# Side-chain swaps in a nanobody against a Pseudomonas MaoC-like protein

The target is a MaoC-like domain-containing protein from Pseudomonas.

Target sequence: MHRQFNETDLENWARFSADRNPVHFDTDFATANGHSGRIVHGMLAMMPLKNHLANEATECDQPREIKLHLKHAIGLNQQVSYTSAPPQRLKVSSEGKTLYSGCAKPGINPDILAVAAQARKRPILERFSAQALHEQHALLQRTIDSEVHPAVYWDAILFSIYIEDNRKTALASDVQRFLAGEGISELQPYIVYQVSHTLSLIQVQWQGLDSQDFESIHYSVTGKDLIRVNNSIFGSVVFMLYHHDQPLVAVEMGLIANLLEQQT

Starting nanobody, numbered sequentially along the chain: QLQLQESGPGLVKPSETLSLTCTVSGGSIKNEYFFWGWIRQPPGKGLEWIGHIDYDGDTDYNPSLENRVTISVDTSKNQFSLKLSSVTAADTAVYYCARDIPMIPGTQHRGQGTLVTVSS

The predicted pose of the binder on its target:
Amino acid sequence: MHRQFNETDLENWARFSADRNPVHFDTDFATANGHSGRIVHGMLAMMPLKNHLANEATECDQPREIKLHLKHAIGLNQQVSYTSAPPQRLKVSSEGKTLYSGCAKPGINPDILAVAAQARKRPILERFSAQALHEQHALLQRTIDSEVHPAVYWDAILFSIYIEDNRKTALASDVQRFLAGEGISELQPYIVYQVSHTLSLIQVQWQGLDSQDFESIHYSVTGKDLIRVNNSIFGSVVFMLYHHDQPLVAVEMGLIANLLEQQT
Amino acid sequence: QLQLQESGPGLVKPSETLSLTCTVSGGSIKNEYFFWGWIRQPPGKGLEWIGHIDYDGDTDYNPSLENRVTISVDTSKNQFSLKLSSVTAADTAVYYCARDIPMIPGTQHRGQGTLVTVSS
């Protein structure tokens, strides 16, 4: 399968996710940060592969873990190829260079379940009205060419919660508190890259996504293990989605906050 | 202070398997953000990327070598290794192990390198 992502694709994803990191929209900013131009959102670029594998998991009635490493940026309008090769290898590549790589395995890693179980469950309707959830589904459906699998929809919703929480809310200040603990000014600018994504499909025979289901949907979000290496701060966020207190989907995002030069 | 040390035979016979180990000190190989790789420089040529592995076993190899290359990790010994099968004189090179953060340009940390000669 071949794809490329244009400005309209990036704008549609930004409308859904609120991810307006300037590396995706400002060519000068992107080149100042070592890219040849604007780059595609990792979540957008992974979505065709996640959707394909989620449909397979449902067809085979098989719980599955999809893990991807985002090793190199994908450029705006860059042609990419998606491959799934034995034994369970995943690639997003361009002209023989691997840009993203990973693995899809049957089963669920119990470690991610244990980490997610440590966090409090919150109703999804605390974050979105039922109407807003339907509107977001329609918007995501316009962003990709195939029918959106429910797990991919909720994966995208959880990512949008992460983006909202990092807009100077209490949850979004974890990086700033870490910088203060390292003796770095809280005014230090940084850019965040997603470097990994693990989507765990726990219940592959989804029971439906109407307003009745939304009342029984909860999510949890838990901790980041922040470490510093040179000018980068590494951390992860783990989400779990529940229906009637039963796990449906787990999402782990590996993230790097790259410190930028301060302007005088 | 991270240090990477290559070890293995400096001389390998044609058709045999080149085998190298990289010992990591001053840092843990168990890190979900790093990739542990091998690169080589044949005499008079530029650097050639061989491949890399994370601590969970996710590998990616140079397509020109992938049918002869195996990279593996041993987290209990804080080591990773390279096996290159069916070697010829064209495989003579200085071999380096490295820690990569590929998404962030300019962050590779390499060992000192070891010369491996393929000769009868």

Every structure and binding outcome here comes from computation, not from measurement.

## F34D

Assessed for binding to the target, the F34D variant is predicted to bind far less strongly than the starting design. In the binder's CDR1, Phe34 rests against target Val229 and Phe234. With aspartate there, the binder has no reliable placement, so no new contacts can be read. A likely reason is that a carboxylate is costly to bury against this nonpolar patch. The starting design remains the running best.

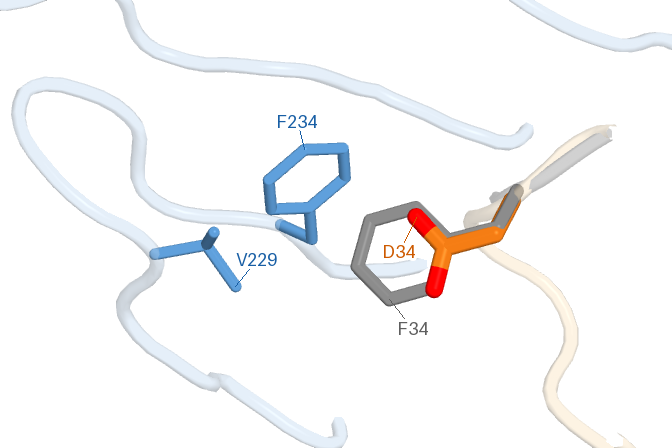
F34D overlaid on the earlier pose, with the old side chain gray, the new one orange, and target Val229 and Phe234 blue. In every panel, a dashed line is a polar contact in that particular model; the text goes by what most predictions agree on, which may be fewer bonds.

## P102N

What P102N produces is tighter predicted binding. Pro102 in the binder's CDR3 lies against target Lys71 and His72. Asparagine keeps the Lys71 contact and trades His72 for target Leu70 and Val195. No new hydrogen bond appears, so the gain may come from releasing the proline ring's constraint and letting the loop settle against the target's strands. This variant becomes the running best.

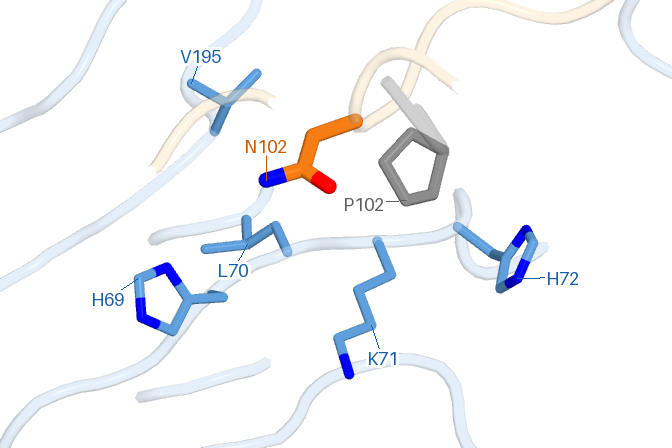
P102N among target His69, Leu70, Lys71, His72 and Val195.

## D54S/I101Y

For D54S/I101Y, the predicted effect on binding is unfavorable. Binder Asp54 in CDR2 forms a salt bridge with target Lys71, whereas serine only grazes target His69. In CDR3, Tyr101 keeps isoleucine's contact with target Phe234, adds Ile256 and hydrogen-bonds to Ser232. Binder Phe35 and Asp58 gain contact with target His69, but binder Tyr33 and Asn102 both lose target Val195. The missing charge pair or displacement by the larger ring could be responsible, and neither swap is kept.

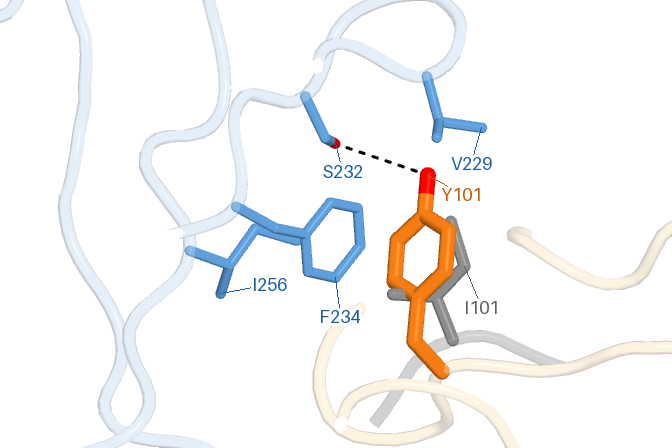
I101Y beside target Val229, Ser232, Phe234 and Ile256.

## Y33T/N102D

The Y33T/N102D variant is predicted to bind the target far worse. Binder Tyr33 in CDR1 covers target Val195, Phe234, Gly254 and Ile256 and hydrogen-bonds to the Gly235 backbone, while binder Asn102 meets target Leu70, Lys71 and Val195. The variant yields no dependable pose. Threonine may be too small to replace the ring, and aspartate may be poorly tolerated beside nonpolar residues, but the effects cannot be separated. Both swaps are dropped.

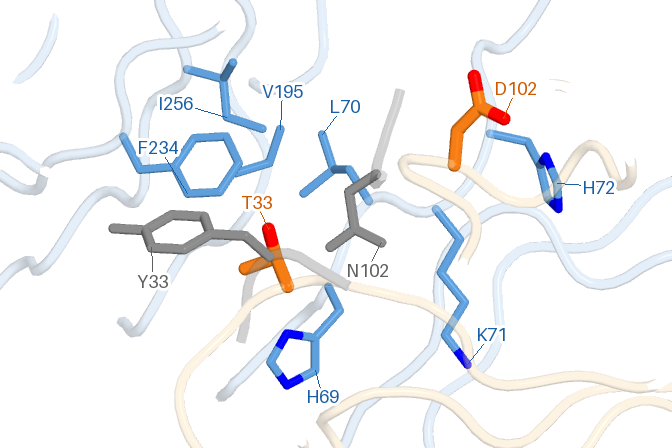
Y33T/N102D overlaid on the earlier pose, near target Leu70, Lys71, Val195, Phe234 and Ile256.

## Y33F/Y55H

The computed outcome of Y33F/Y55H for engagement of the target is essentially no change. Binder Phe33 keeps target Val195 and Phe234, although the Gly235 hydrogen bond and the contacts with Gly254 and Ile256 are gone. In CDR2, Tyr55 hydrogen-bonds to target Lys67, while His55 only brushes target His69. This suggests that neither hydrogen bond is essential, and that the ring at position 33 matters more than its hydroxyl. The running best still carries P102N alone.

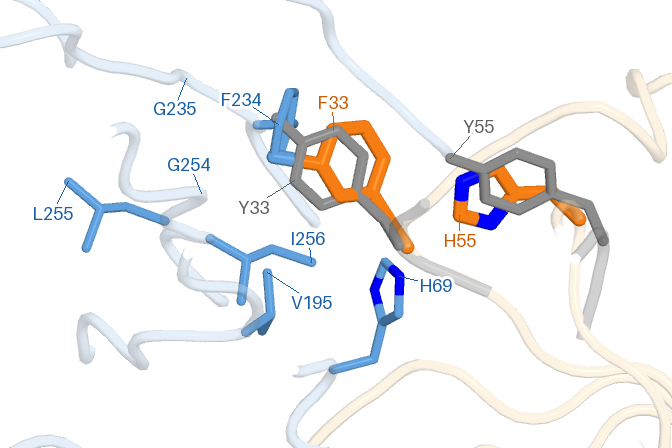
Y33F/Y55H with target His69, Val195, Phe234, Gly235 and Ile256.

## E32I

E32I is expected to leave affinity for the target about where it is. Glu32 in the binder's CDR1 sits near the like charge of target Glu252. Isoleucine removes that pairing and makes contact with target His69. Both changes look helpful, so the contacts do not explain the lack of benefit, though the repulsion may be weak to begin with. Glu32 stays.

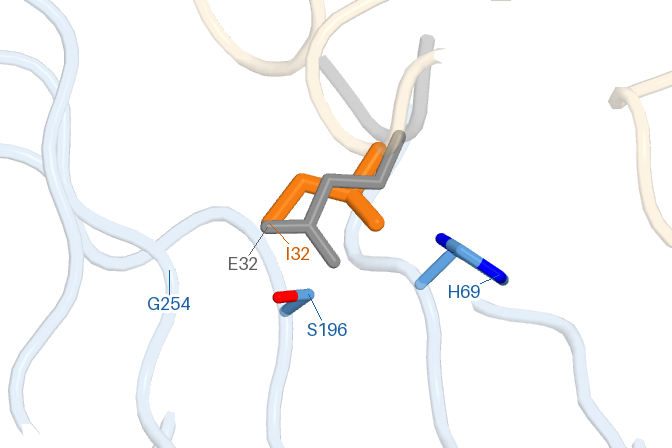
E32I near target His69, Ser196 and Gly254.

## F34I/D58T

When its binding is modelled, the F34I/D58T variant holds the target about as strongly as the running best. Binder Ile34 only skims target Val229, where phenylalanine meets both Val229 and Phe234. Binder Asp58 in CDR2 forms salt bridges with target Lys71 and Arg89 and a hydrogen bond with Ser101, while threonine retains just a faint touch on Ser101. Binder Asp56 also loses its salt bridge to target Lys67.

The contacts do not explain why these losses cost so little. Set beside F34D, the result suggests that position 34 tolerates a smaller nonpolar group better than a charge. Neither swap is adopted.

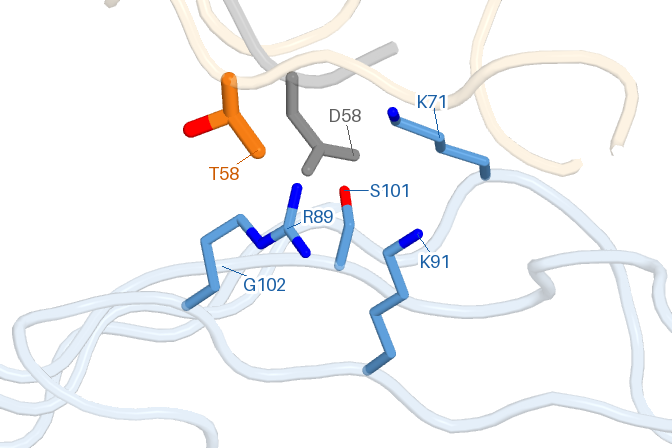
D58T facing target Lys71, Arg89, Lys91 and Ser101.

## Y33F/N102K

Where the target is concerned, Y33F/N102K produces tighter predicted binding. Binder Lys102 keeps asparagine's contacts with target Leu70, Lys71 and Val195 and adds a hydrogen bond to His69. Binder Phe33 gives up the hydrogen bond to target Gly235 but lies against that residue, along with Val195, Phe234, Gly254 and Ile256. Binder Glu32 gains a hydrogen bond to target Ser196, and binder Asp54 and Asp58 close in on target His69.

Lysine plausibly suits this site because its long hydrocarbon stem can lie along nonpolar surface while its amine reaches a polar partner. No variant tests it alone, however, so the gain belongs to the pair. Both swaps enter the running best.

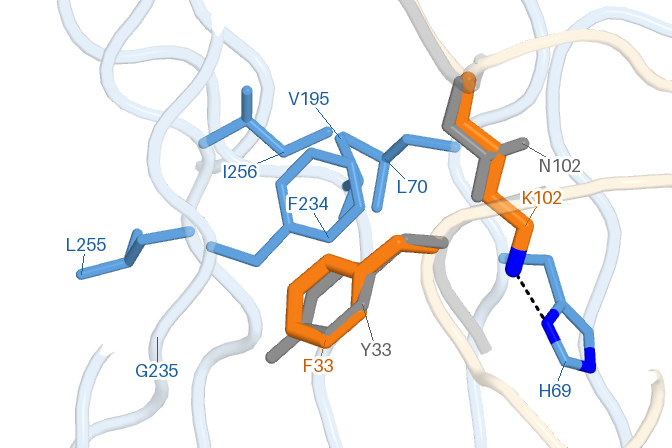
Y33F/N102K with target His69, Leu70, Val195, Phe234 and Ile256.

## N31S/F35L

For binding to the target, N31S/F35L is computed to be favorable. Neither asparagine nor serine at binder position 31 makes a lasting target contact. Further along CDR1, Phe35 touches target Lys71 and His72, while leucine touches only Lys71. Binder Asp60 in CDR2 gains a salt bridge to that same lysine. The smaller leucine may leave room for this charge pair, although an effect of Ser31 on the loop cannot be excluded. Both swaps are carried forward.

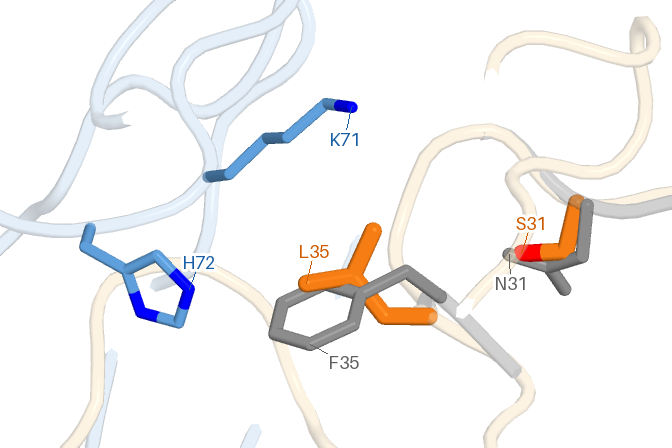
N31S/F35L with target Lys71 and His72.

## D54Y/D58N

The D54Y/D58N variant binds the target far worse in the prediction. Binder Tyr54 stays against target His69 but lacks aspartate's hydrogen bond to it. Binder Asn58 hydrogen-bonds to target Lys71 and Ser101, but loses the His69 contact and the salt bridges to Lys71 and Arg89. The bridge from binder Asp60 to target Lys71 also disappears.

New hydrogen bonds, from binder His52 to target Lys71 and from binder Lys102 to the target Val195 backbone, do not compensate. Taking this much negative charge away from a basic surface is a likely cause. The running best is unchanged.

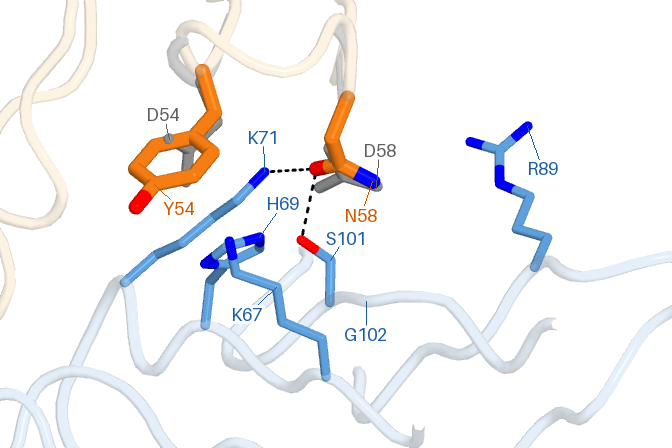
D54Y/D58N facing target Lys67, His69, Lys71, Arg89 and Ser101.

## F34L/D58E

The modelled outcome of F34L/D58E for target engagement is a loss. Binder Leu34 makes no persistent contact, giving up target Val229 and Phe234. Binder Glu58 keeps its charge but pairs with target Arg89 and Lys91, leaving His69, Lys71 and Ser101, and binder Asp60 loses its bridge to target Lys71. In CDR1, Phe33 trades target Gly235 and Gly254 for Val229, and Glu32 picks up target Phe234. The acid's length may matter as well as its charge, though the missing ring could also contribute. Neither swap is kept.

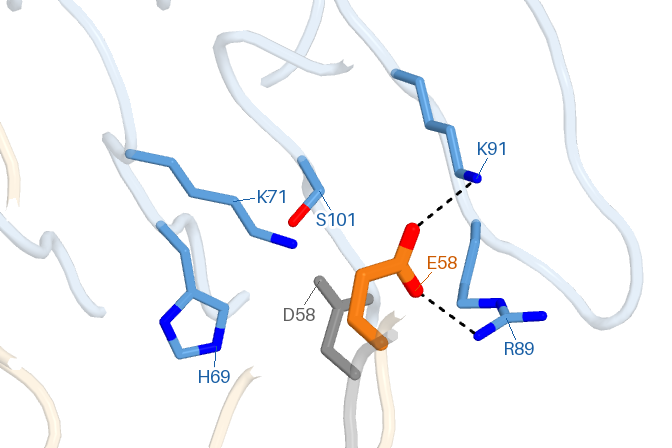
D58E among target His69, Lys71, Arg89, Lys91 and Ser101.

## E32I/D54Y

E32I/D54Y is expected to lower affinity for the target. Binder Glu32 now has a hydrogen bond to target Ser196 to lose, and isoleucine offers only glancing contact with Val195, Ser196, Ser236 and Gly254. Binder Tyr54 again touches target His69 without a hydrogen bond, and binder Asp58 slips off that histidine. E32I was neutral earlier, which casts suspicion on D54Y, but its surroundings have since changed, so either could contribute. Both are discarded.

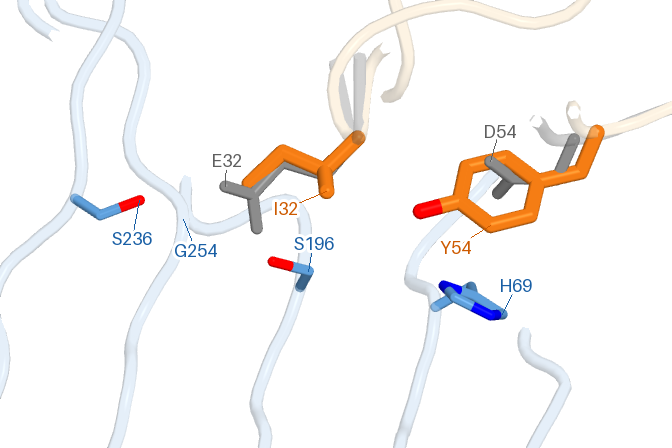
E32I/D54Y near target His69, Ser196, Ser236 and Gly254.

## S31D/L35F

Evaluated against the target, the S31D/L35F variant is predicted to bind less strongly than the running best. Binder Asp31 just reaches target Ile227, where serine has no steady partner. Binder Phe35 contacts target Lys71 as leucine does, and binder His52 joins it, but binder Asp60 loses its salt bridge to that lysine. This fits the idea that leucine leaves room for the bridge, although position 31 again changes alongside it. Ser31 and Leu35 stay.

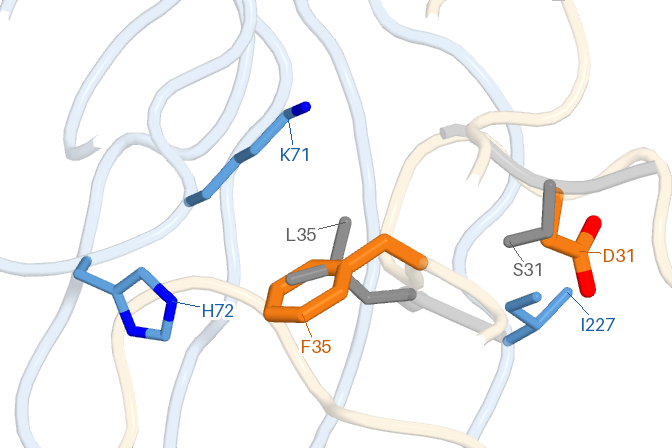
S31D/L35F with target Lys71, His72 and Ile227.

## F33W/D56L

What F33W/D56L produces is weaker computed binding. Binder Trp33 keeps target Val195, Phe234, Gly235 and Ile256 but, despite its size, loses Gly254 and Leu255. In CDR2, Leu56 replaces aspartate's hydrogen bond to target His69 with a marginal contact. That histidine also loses its hydrogen bond with binder Asp54 and its contact with binder Asp58. A poorer ring fit, a disrupted polar network or both may be responsible. Neither swap is retained.

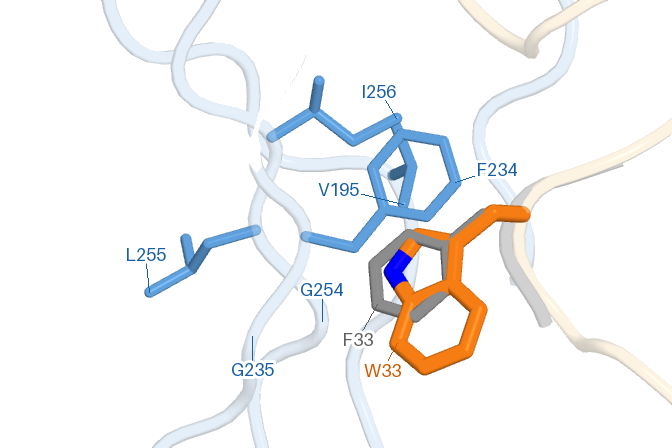
F33W against target Val195, Phe234, Gly235, Gly254, Leu255 and Ile256.

## R99I/M103Y

For R99I/M103Y, the binding prediction is strongly unfavorable. Binder Met103 in CDR3 nestles among target Leu70, His72, Ala73, Tyr193 and Val195, with a backbone-to-backbone hydrogen bond to Lys71. Tyrosine preserves that bond and adds packing against target Ile39 and Lys71, but loses Val195. Binder Ile99 settles on target Val229, where arginine only brushes Val229 and Asn230, and binder His109 gains contact with both.

Meanwhile, binder Glu32 and Asp54 lose their hydrogen bonds to target Ser196 and His69, and binder Phe34 leaves target Val229. The altered CDR3 may gain its contacts at the expense of the other loops. Both swaps are dropped.

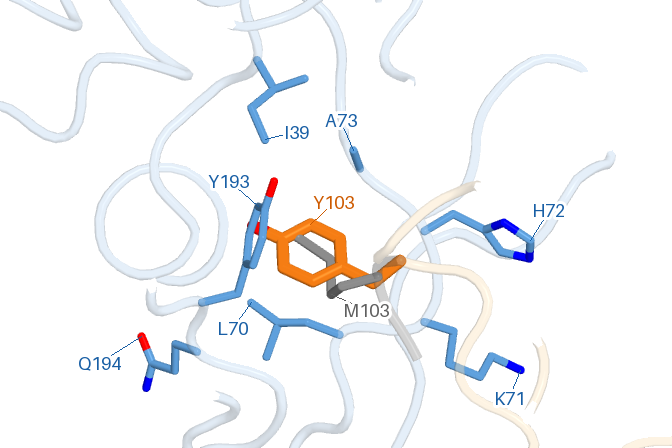
M103Y among target Ile39, Leu70, Lys71, His72, Ala73 and Tyr193.

## N31S/Y33F/F35L/P102K

The overall best design carries N31S/Y33F/F35L/P102K. It is predicted to bind far better than the starting nanobody, and its interface is modelled with confidence.

Final sequence: QLQLQESGPGLVKPSETLSLTCTVSGGSIKSEFFLWGWIRQPPGKGLEWIGHIDYDGDTDYNPSLENRVTISVDTSKNQFSLKLSSVTAADTAVYYCARDIKMIPGTQHRGQGTLVTVSS

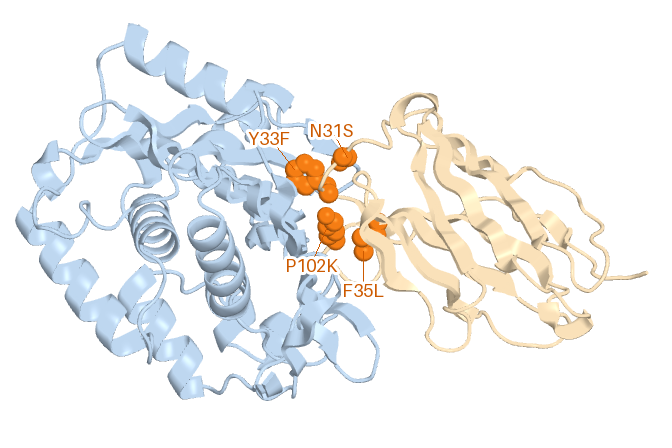
The whole final complex, with the target pale blue, the binder pale orange and the side chains that differ from the start as orange spheres.

## What this target wants from a binder

The predictions favor nonpolar side chains against the target surface around Val195, Val229, Phe234 and Ile256. Binder position 33 suits a single aromatic ring, phenylalanine in the best design. Phe34 lies beside it, with isoleucine tolerated in one paired swap. In CDR3, the favored design has Ile101 on target Phe234, Lys102 reaching target His69, and flexible Met103 between target Leu70 and Tyr193.

Opposite target His69, Lys71, Arg89 and Lys91, the predictions favor short acids at binder positions 54, 56, 58 and 60, although Thr58 is tolerated alongside Ile34. Binder Leu35, together with Ser31, accompanies the salt bridge from Asp60 to target Lys71.

The clearest thing to avoid is aspartate at binder position 34. From paired swaps only, the predictions also disfavor threonine or tryptophan at 33, aspartate at 102, tyrosine at 101 or 103, replacing Asp54 or Asp56, and asparagine or glutamate at 58. New local contacts repeatedly fail to improve predicted binding when established ones are lost elsewhere.